The target was pleckstrin homology domain-containing family M member 1-like isoform X1 from the sponge Dysidea avara, possibly just one domain of it: MSSKKSEKERKDKIFKELSAVINNDQSARYFCDVLEAVFLHGLKNPKSLWPCLALLIPENIKLVLSALRNSQSDIWKCRAWLRLALVKGRLLEFFETLQKHTTTLQTHYSIEAFLRDPELCEVVLQLLKGVAGF

The starting binder was a 120-residue nanobody, numbered here sequentially rather than by an antibody scheme: QVQLQESGGGLVQPGGSLRLSCTASESIESLELMGWYRQISGKERELVARILIEVDLTDYSDSVKGRFTITRDNTKNTVYLQMNSLKRGDTAVYYCNAVRVVGSRTVDIWGQGTQVTVSS

Predicted starting complex, target first:
């Protein structure tokens, strides 16, 4: 099995998991886990995850998360931000802003990445609008 | 100034359990992050567990995953560390830590520490 098919399978799995969230049968924690997978899919360099996202995160939150001692992975920082953004009602705004940063996405994400797929990102946007209504 | 007071340390046999408590002098909802660090004799202080207060997100060092659990009780301004299946290598002084944002920087707040000794 080639890595190209493996990446497509991961992308299709993420889409199915998002669809399950739309049916309102999943916890907020599960939703954040699915979004984490969205931000990881097609990432060129795993070490660039936090630097990429931190540009768009509010300064007081960025300060706490960036200064954490003994942090073992940028994924924990991303995970923390997604949960804070959900609780603070900032996920939609954050996602919209990231989508406008086309150069940032091109720099850090491959052409086949979820975040560079306009149809899949529209699904995420519609989902985030629905979560804000709940 | 926020003050942190630890309790619950002591002597325990391998395989035993202890529960550490850390009580803050003000509401823990005003703190960004709380956690437990430990200092094994002759080594640097290392992370054990931490919790992002607002969203209850936990993180553990690999050496304690599955054995230790961090929890909180906002009504008592207290964070707990449940330590199960203790090993001799867990012997250390355990420190409670809190992080607060002040202006454009973070400030660490430390307790005095509580000794945990795992020995037969």
């Amino acid at each position: 099995m080639s890595s190209k098919k493996s990446e497509k399978e991961r992308k299709d799995k993420i889409f199915k998991e998002l669809s399950a969230v739309i049916n309102n049968d999943q916890s907020a924690r599960y939703f954040c886990d699915v979004l984490e997978a969205v931000f990881l899919h097609g990432l060129k360099n795993p070490k660039s995850l936090w630097p990429c996202l931190a540009l768009l995160i509010p300064e007081n939150i960025k300060l706490v998360l960036s200064a954490l001692r003994n942090s073992q992975s940028d994924i924990w920082k991303c995970r923390a931000w997604l949960r804070l953004a959900l609780v603070k009602g900032r996920l939609l705004e954050f996602f919209e802003t990231l989508q406008k940063h086309t150069t940032t996405l091109q720099t850090h994400y491959s052409i086949e990445a979820f975040l560079r797929d306009p149809e899949l990102c529209e699904v995420v946007l519609q989902l985030l609008k629905g979560v804000a209504g709940f | 100034q926020v003050q942190l007071q630890e309790s619950g340390g002591g002597l325990v046999q391998p395989g035993g359990s202890l529960r550490l408590s850390c009580t803050a002098s003000e509401s823990i909802e005003s703190l960004e992050l709380m956690g437990w660090y430990r200092q094994i004799s002759g080594k640097e202080r290392e992370l054990v567990a931490r919790i992002l207060i607002e969203v209850d997100l936990t993180d553990y060092s690999d050496s304690v995953k599955g054995r230790f659990t961090i929890t909180r009780d906002n009504t008592k301004n207290t964070v707990y560390l449940q330590m199960n299946s203790l090993k001799r290598g867990d012997t250390a002084v355990y420190y409670c830590n809190a992080v607060r944002v002040v202006g454009s920087r973070t400030v660490d707040i430390w307790g005095q520490g509580t000794q945990v000794t795992v020995s037969s």

The site was mostly helical. On one side lay the target's Asn60, Leu63, Val64 and Ala67, followed by Leu68 in a loop. On the other lay Trp76, Ala80, Leu84 and Val87, interspersed with the basic Arg79, Arg83 and Lys88. The nanobody's CDR1 and CDR3 faced the first stretch, and its CDR2 mainly the second. All structures and binding effects described here were computed, not measured in a laboratory. Each trial altered the best design so far, the baseline.

Trial 1 combined Leu52Asn and Leu57Ile in CDR2 with Arg105Trp and Thr106Asp in CDR3. Leu52 had rested on the target's Ala80 and Leu84, and Leu57 on Trp76, Arg79, Ala80 and Arg83. Arg105 had grazed target Leu63, while Thr106 lay against Leu63 and Val64. Computed binding fell sharply, and the changes were dropped. No reliable pose emerged, but placing polar Asn and charged Asp against hydrophobic surface may have been costly.

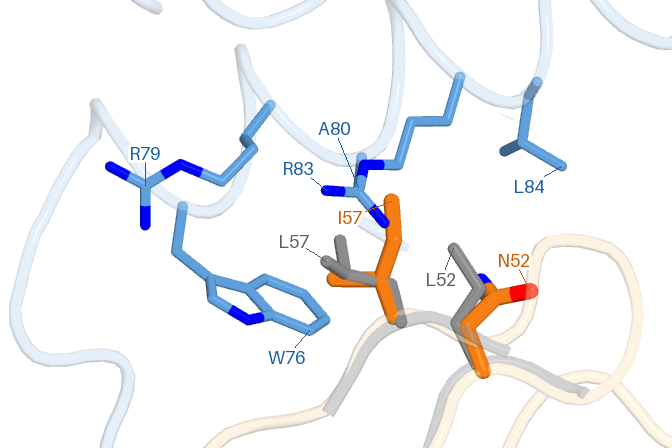
Leu57Ile and Leu52Asn laid onto the baseline pose near target Trp76, Ala80 and Leu84, with old side chains gray, new ones orange and target residues blue. Dashes in these pictures mark polar contacts in a single prediction; the text goes by what most predictions agree on, which may be fewer bonds.

Trial 2 tried Val55Phe, Leu57Phe, Gly103Leu and Thr106Ser. In CDR2, Val55 had sat against the target's Arg83, Leu84 and Val87, with Leu57 alongside. Gly103 had only brushed target Leu63, where Thr106 made fuller contact. The modelled interaction became much weaker, and the starting design stayed. The variant could not be placed with confidence; two rigid rings may have crowded the helix, though no change was isolated.

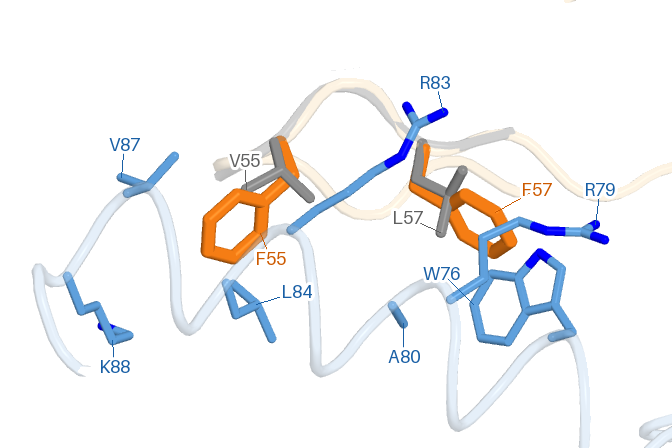
Leu57Phe and Val55Phe laid onto the baseline pose beside target Trp76, Arg83, Leu84 and Val87.

Trial 3 brought together Glu32Asp, Val55Ile, Leu57Met and Val99Phe. Glu32 in CDR1 had touched the target's Val64, Val55 and Leu57 lined the helix around target Arg83, and Val99 in CDR3 had no steady partner. Computed binding went up, and all four changes entered the baseline.

The pose shifted. Asp32 and Met57 kept their predecessors' partners, Ile55 additionally reached target Ala80, and Phe99 covered target Leu63, Val64 and Ala67. The binder's Arg50 gained a hydrogen bond to the Ala67 backbone and its Val101 met Asn60, while its Leu52 left Ala80. Greater burial of nonpolar surface probably helped, but the credit belonged to the set.

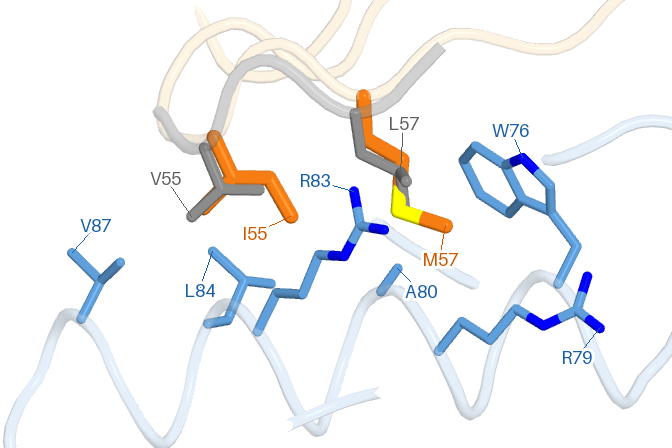
Leu57Met and Val55Ile against target Trp76, Ala80, Arg83, Leu84 and Val87.

Trial 4 made a single change, Leu52Ile, at a CDR2 residue that now leaned only on the target's Leu84. The modelled interaction grew stronger, and Ile52 was carried forward. It lay against target Leu68 and Trp76 instead, bridging the two sides of the site. Because leucine and isoleucine are isomers, the gain most likely came from shape, with the earlier branch point suiting this hollow.

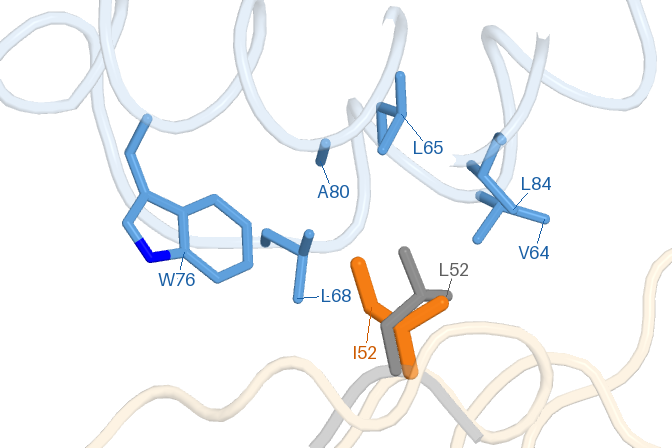
Leu52Ile among target Val64, Leu68, Trp76, Ala80 and Leu84.

Trial 5 introduced Ile55Val, Met57Ser, Gly103Lys and Ser104Glu. Ile55 had covered the target's Ala80, Arg83, Leu84 and Val87, and Met57 its Trp76, Arg79 and Ala80. Gly103 and Ser104 had skimmed target Asn60 and Leu63, respectively. Computed binding went down, so the baseline stood. Val55 lost Ala80 and Ser57 retained only Trp76, while Lys103 and Glu104 found no firm partners. A backbone hydrogen bond from the binder's Thr58 to Trp76 apparently did not make up for the thinner packing.

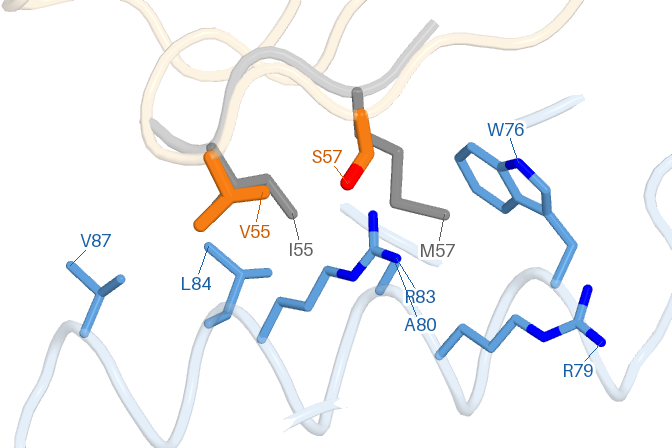
Ile55Val and Met57Ser facing target Trp76, Arg79, Ala80 and Leu84.

Trial 6 tested Ser104Val, where the CDR3 serine had just brushed the target's Leu63. Computed binding held about level, and the serine stayed. Valine made the same glancing contact, probably too far out for its hydrophobicity to count.

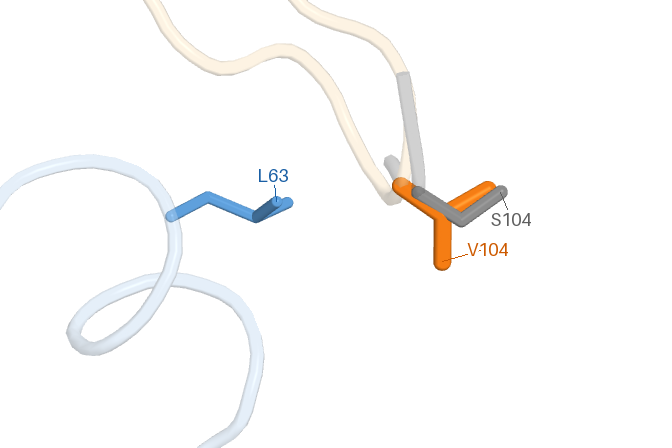
Ser104Val near target Leu63.

Trial 7 comprised Asp32Arg, Ile52Val, Asp59Asn and Thr106Ile. Asp32 had contacted the target's Val64, Ile52 its Leu68 and Trp76, Asp59 its Trp76 and Thr106 its Leu63. A large drop in computed binding ruled the set out. With no trustworthy pose, the cause remained open. Shortening residue 52 might have left a gap, and trading two acids for an arginine and an amide might have suited this basic site poorly.

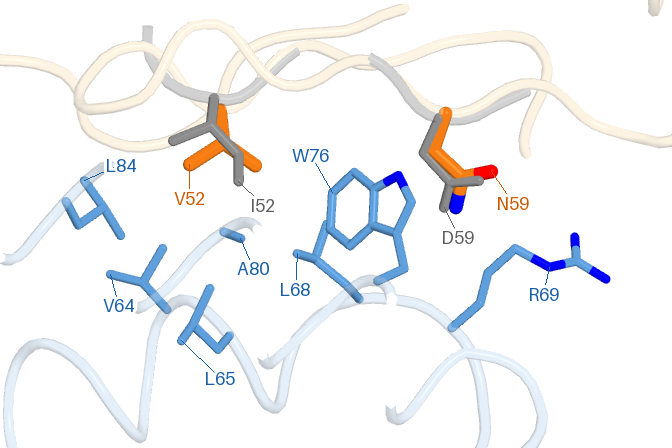
Ile52Val and Asp59Asn laid onto the baseline pose near target Leu68, Arg69 and Trp76.

Trial 8 examined Asp59Trp, at a CDR2 position that had rested against the target's Trp76. The modelled interaction was essentially unchanged, and Asp59 was retained. The indole spread over target Ser71, Gln72 and Trp76, but the binder's Ile52 lost Leu68. New contact at the rim may simply have offset lost contact at the centre.

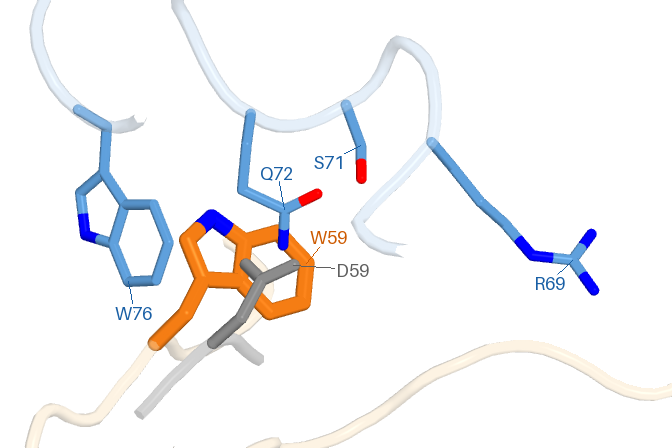
Asp59Trp beside target Ser71, Gln72 and Trp76.

Trial 9 was Gly103Asn, at a CDR3 glycine that had lightly touched the target's Asn60. Computed binding hardly moved, and the change was not kept. The asparagine found no lasting partner, suggesting a peripheral position. The binder's Ile52 again lost target Leu68, so that contact alone did not seem decisive.

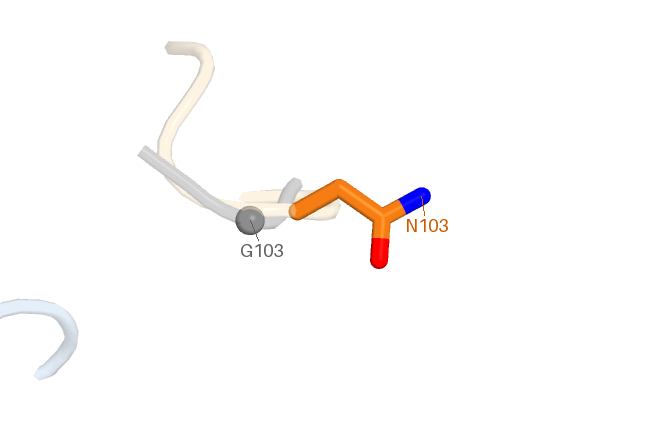
Gly103Asn, with no target residue close enough to be drawn.

Trial 10 tested Phe99His, replacing the CDR3 ring that had lain on the target's Val64 and Ala67. The modelled interaction weakened, and Phe99 remained. Histidine kept Ala67 but lost Val64. Its smaller, more polar ring probably covered this patch less well and was harder to strip of water.

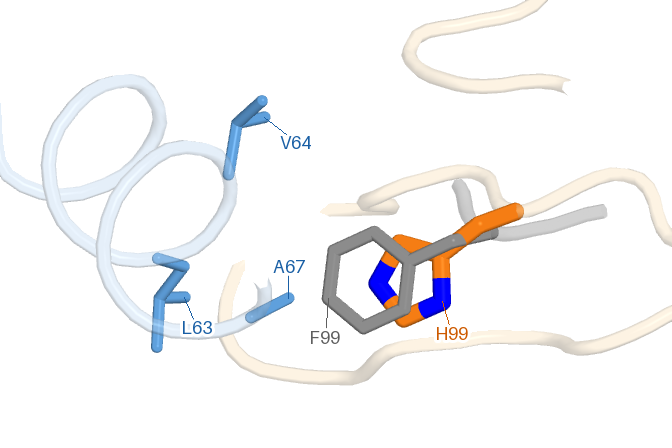
Phe99His opposite target Leu63, Val64 and Ala67.

Trial 11 returned to the serine that skimmed target Leu63, with Ser104Leu. There was no appreciable change in computed binding, and the baseline stood. Leucine reached the target's Glu59, but resting on a charged residue at the edge presumably buried little useful surface.

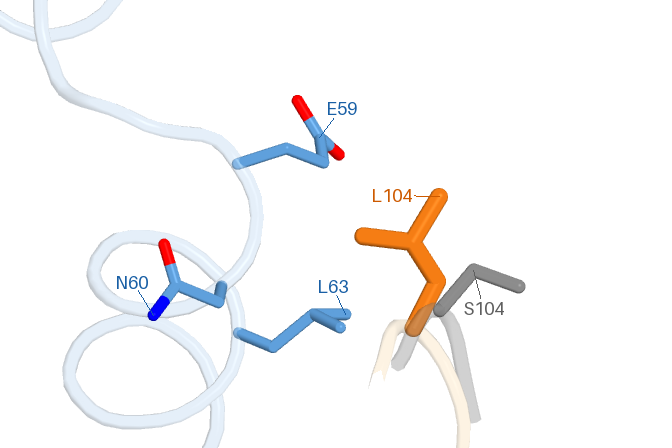
Ser104Leu near target Glu59, Asn60 and Leu63.

Trial 12 combined Arg50Lys, Ile55Phe, Thr58Leu and Thr106Ala. Arg50 had hydrogen-bonded to the target's Ala67 backbone and lain on its Leu68, and Ile55 had spanned target Ala80 to Val87. Thr58 had grazed target Trp76, and Thr106 had touched target Leu63. Computed binding dropped steeply, and nothing was kept.

Lys50 and Leu58 preserved the old contacts, but Phe55 lost Ala80 and Leu84, and Ala106 disengaged. The binder's Ile52 also left Trp76, and its Glu54 stopped packing against Leu84 and Lys88. Gains elsewhere, including a salt bridge from binder Asp32 to Lys88, did not compensate. The ring may have pushed CDR2 away from the helix.

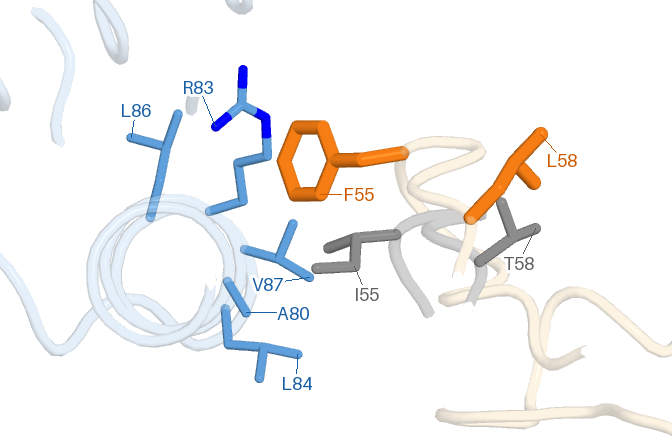
Ile55Phe and Thr58Leu, shown with target Ala80, Arg83, Leu84 and Val87.

Trial 13 made the changes Thr58Phe, Asp59Tyr, Phe99Ser and Ser104Gly. Thr58 had brushed the target's Trp76, Asp59 had rested on it, Phe99 had covered target Val64 and Ala67, and Ser104 had skimmed target Leu63. The modelled interaction was far weaker, leaving the baseline in place. In a shifted pose, Ser99 had no stable contact, the other new residues only grazed the target, and the binder's Leu33 lost Leu68. Removing the ring at 99 was a plausible cause, consistent with the histidine result, though not isolated here.

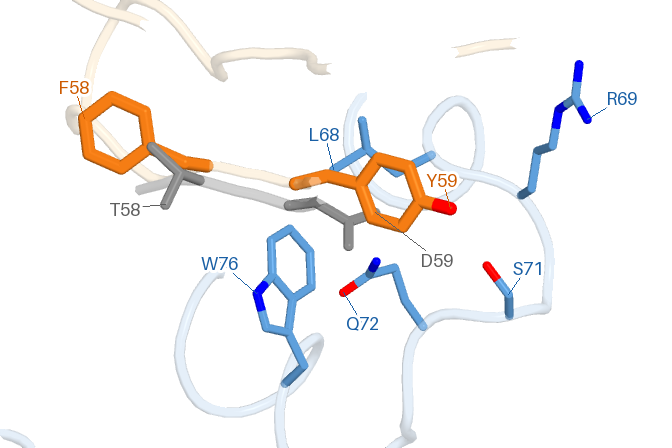
Asp59Tyr and Thr58Phe near target Leu68, Ser71 and Trp76.

Trial 14 took Ile55Phe alone, at the residue seated on the target's Ala80, Arg83, Leu84 and Val87. Computed binding went down a long way, and Ile55 stayed. No dependable pose was found. Phenylalanine was probably too bulky for this spot, and since it sufficed for a large loss, it could account for much of trials 2 and 12.

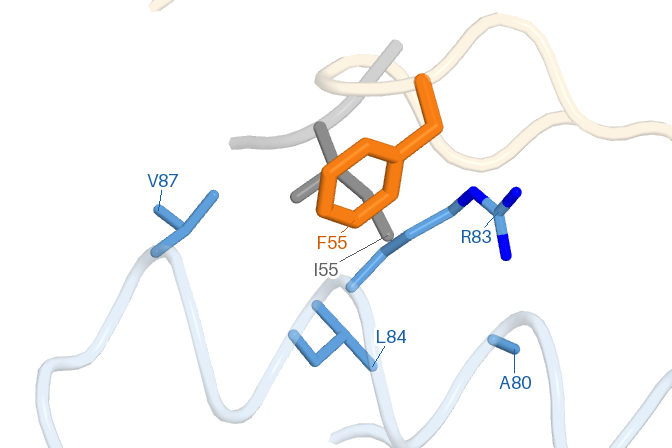
Ile55Phe by target Ala80, Arg83, Leu84 and Val87.

Trial 15 grouped Leu33Phe, Ile52Thr, Glu54Asp and Ile55Val. Leu33 in CDR1 had touched the target's Val64 and Leu68, while Ile52 and Ile55 held their hydrophobic patches. Glu54 had lain along target Leu84, Val87 and Lys88, forming a salt bridge with the lysine. The modelled interaction weakened greatly, and the set was discarded. The pose was too uncertain to read, but three shortened CDR2 side chains may have loosened both the packing and the salt bridge.

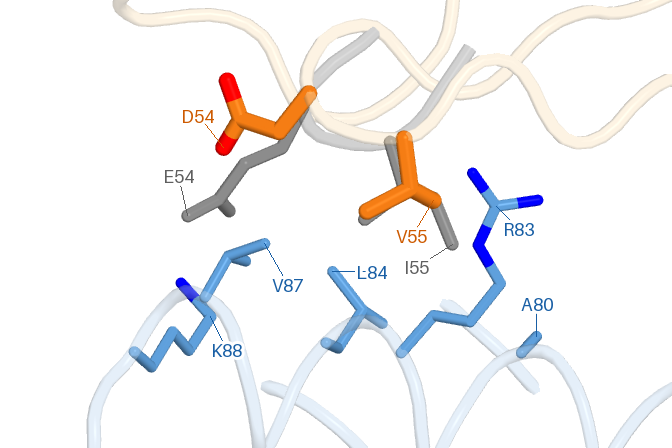
Ile55Val and Glu54Asp laid onto the baseline pose near target Leu84, Val87 and Lys88.

Trial 16 applied Leu33Gly, Ile52Val, Ile55Trp and Asp59Ile. The old residues had together covered the target's Val64, Leu68 and Trp76 and its helix from Ala80 to Val87. Computed binding was far lower, and the baseline held. Again no credible pose formed. Tryptophan probably crowded position 55 as phenylalanine seemed to, and the smaller residues at 33 and 52 may have left cavities.

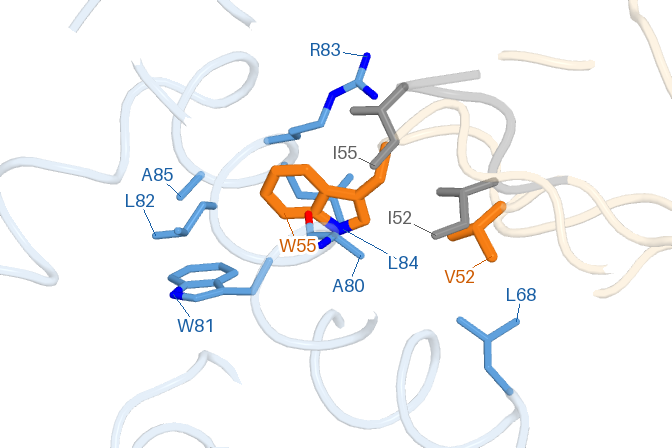
Ile55Trp and Ile52Val laid onto the baseline pose near target Leu68, Ala80, Arg83 and Leu84.

The best design overall came from trial 4, carrying Glu32Asp, Leu52Ile, Val55Ile, Leu57Met and Val99Phe. Its computed binding exceeded that of the start, and its interface was predicted with moderate confidence.

Its sequence was: QVQLQESGGGLVQPGGSLRLSCTASESIESLDLMGWYRQISGKERELVARIIIEIDMTDYSDSVKGRFTITRDNTKNTVYLQMNSLKRGDTAVYYCNAFRVVGSRTVDIWGQGTQVTVSS

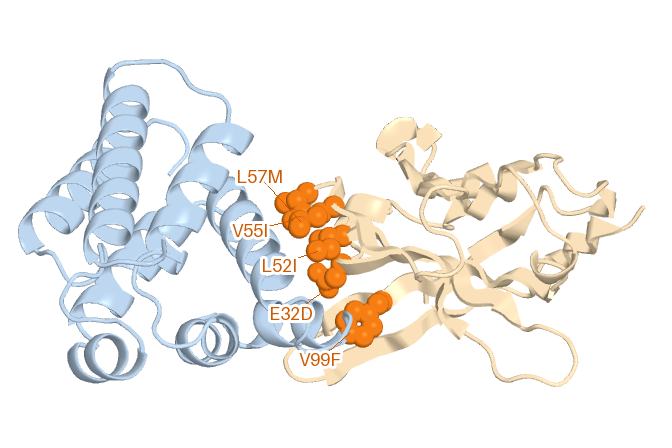
The whole final complex, with the target pale blue, the binder pale orange and side chains that differ from the start as orange spheres.

Against this target, the predictions favored closely fitted hydrophobic side chains. The clearest preferences in the binder were Ile52 between target Leu68 and Trp76, a compact aliphatic residue such as Ile55 against Ala80, Leu84 and Val87, and a nonpolar ring such as Phe99 over Val64 and Ala67. A long side chain like Met57 beside Trp76 and Arg79 also appeared suitable, though it was never tested alone.

Supporting contacts came from the binder's Leu33, Val101 and Thr106 on the Leu63 to Leu68 stretch, from Arg50 bonding to the target backbone, and from Glu54 pairing with target Lys88. Single changes at binder positions 59, 103 and 104 made little computed difference. The predictions argued against aromatic bulk at 55 and polar residues at 99 and, less directly, against shortening or adding polarity at 52 and 57.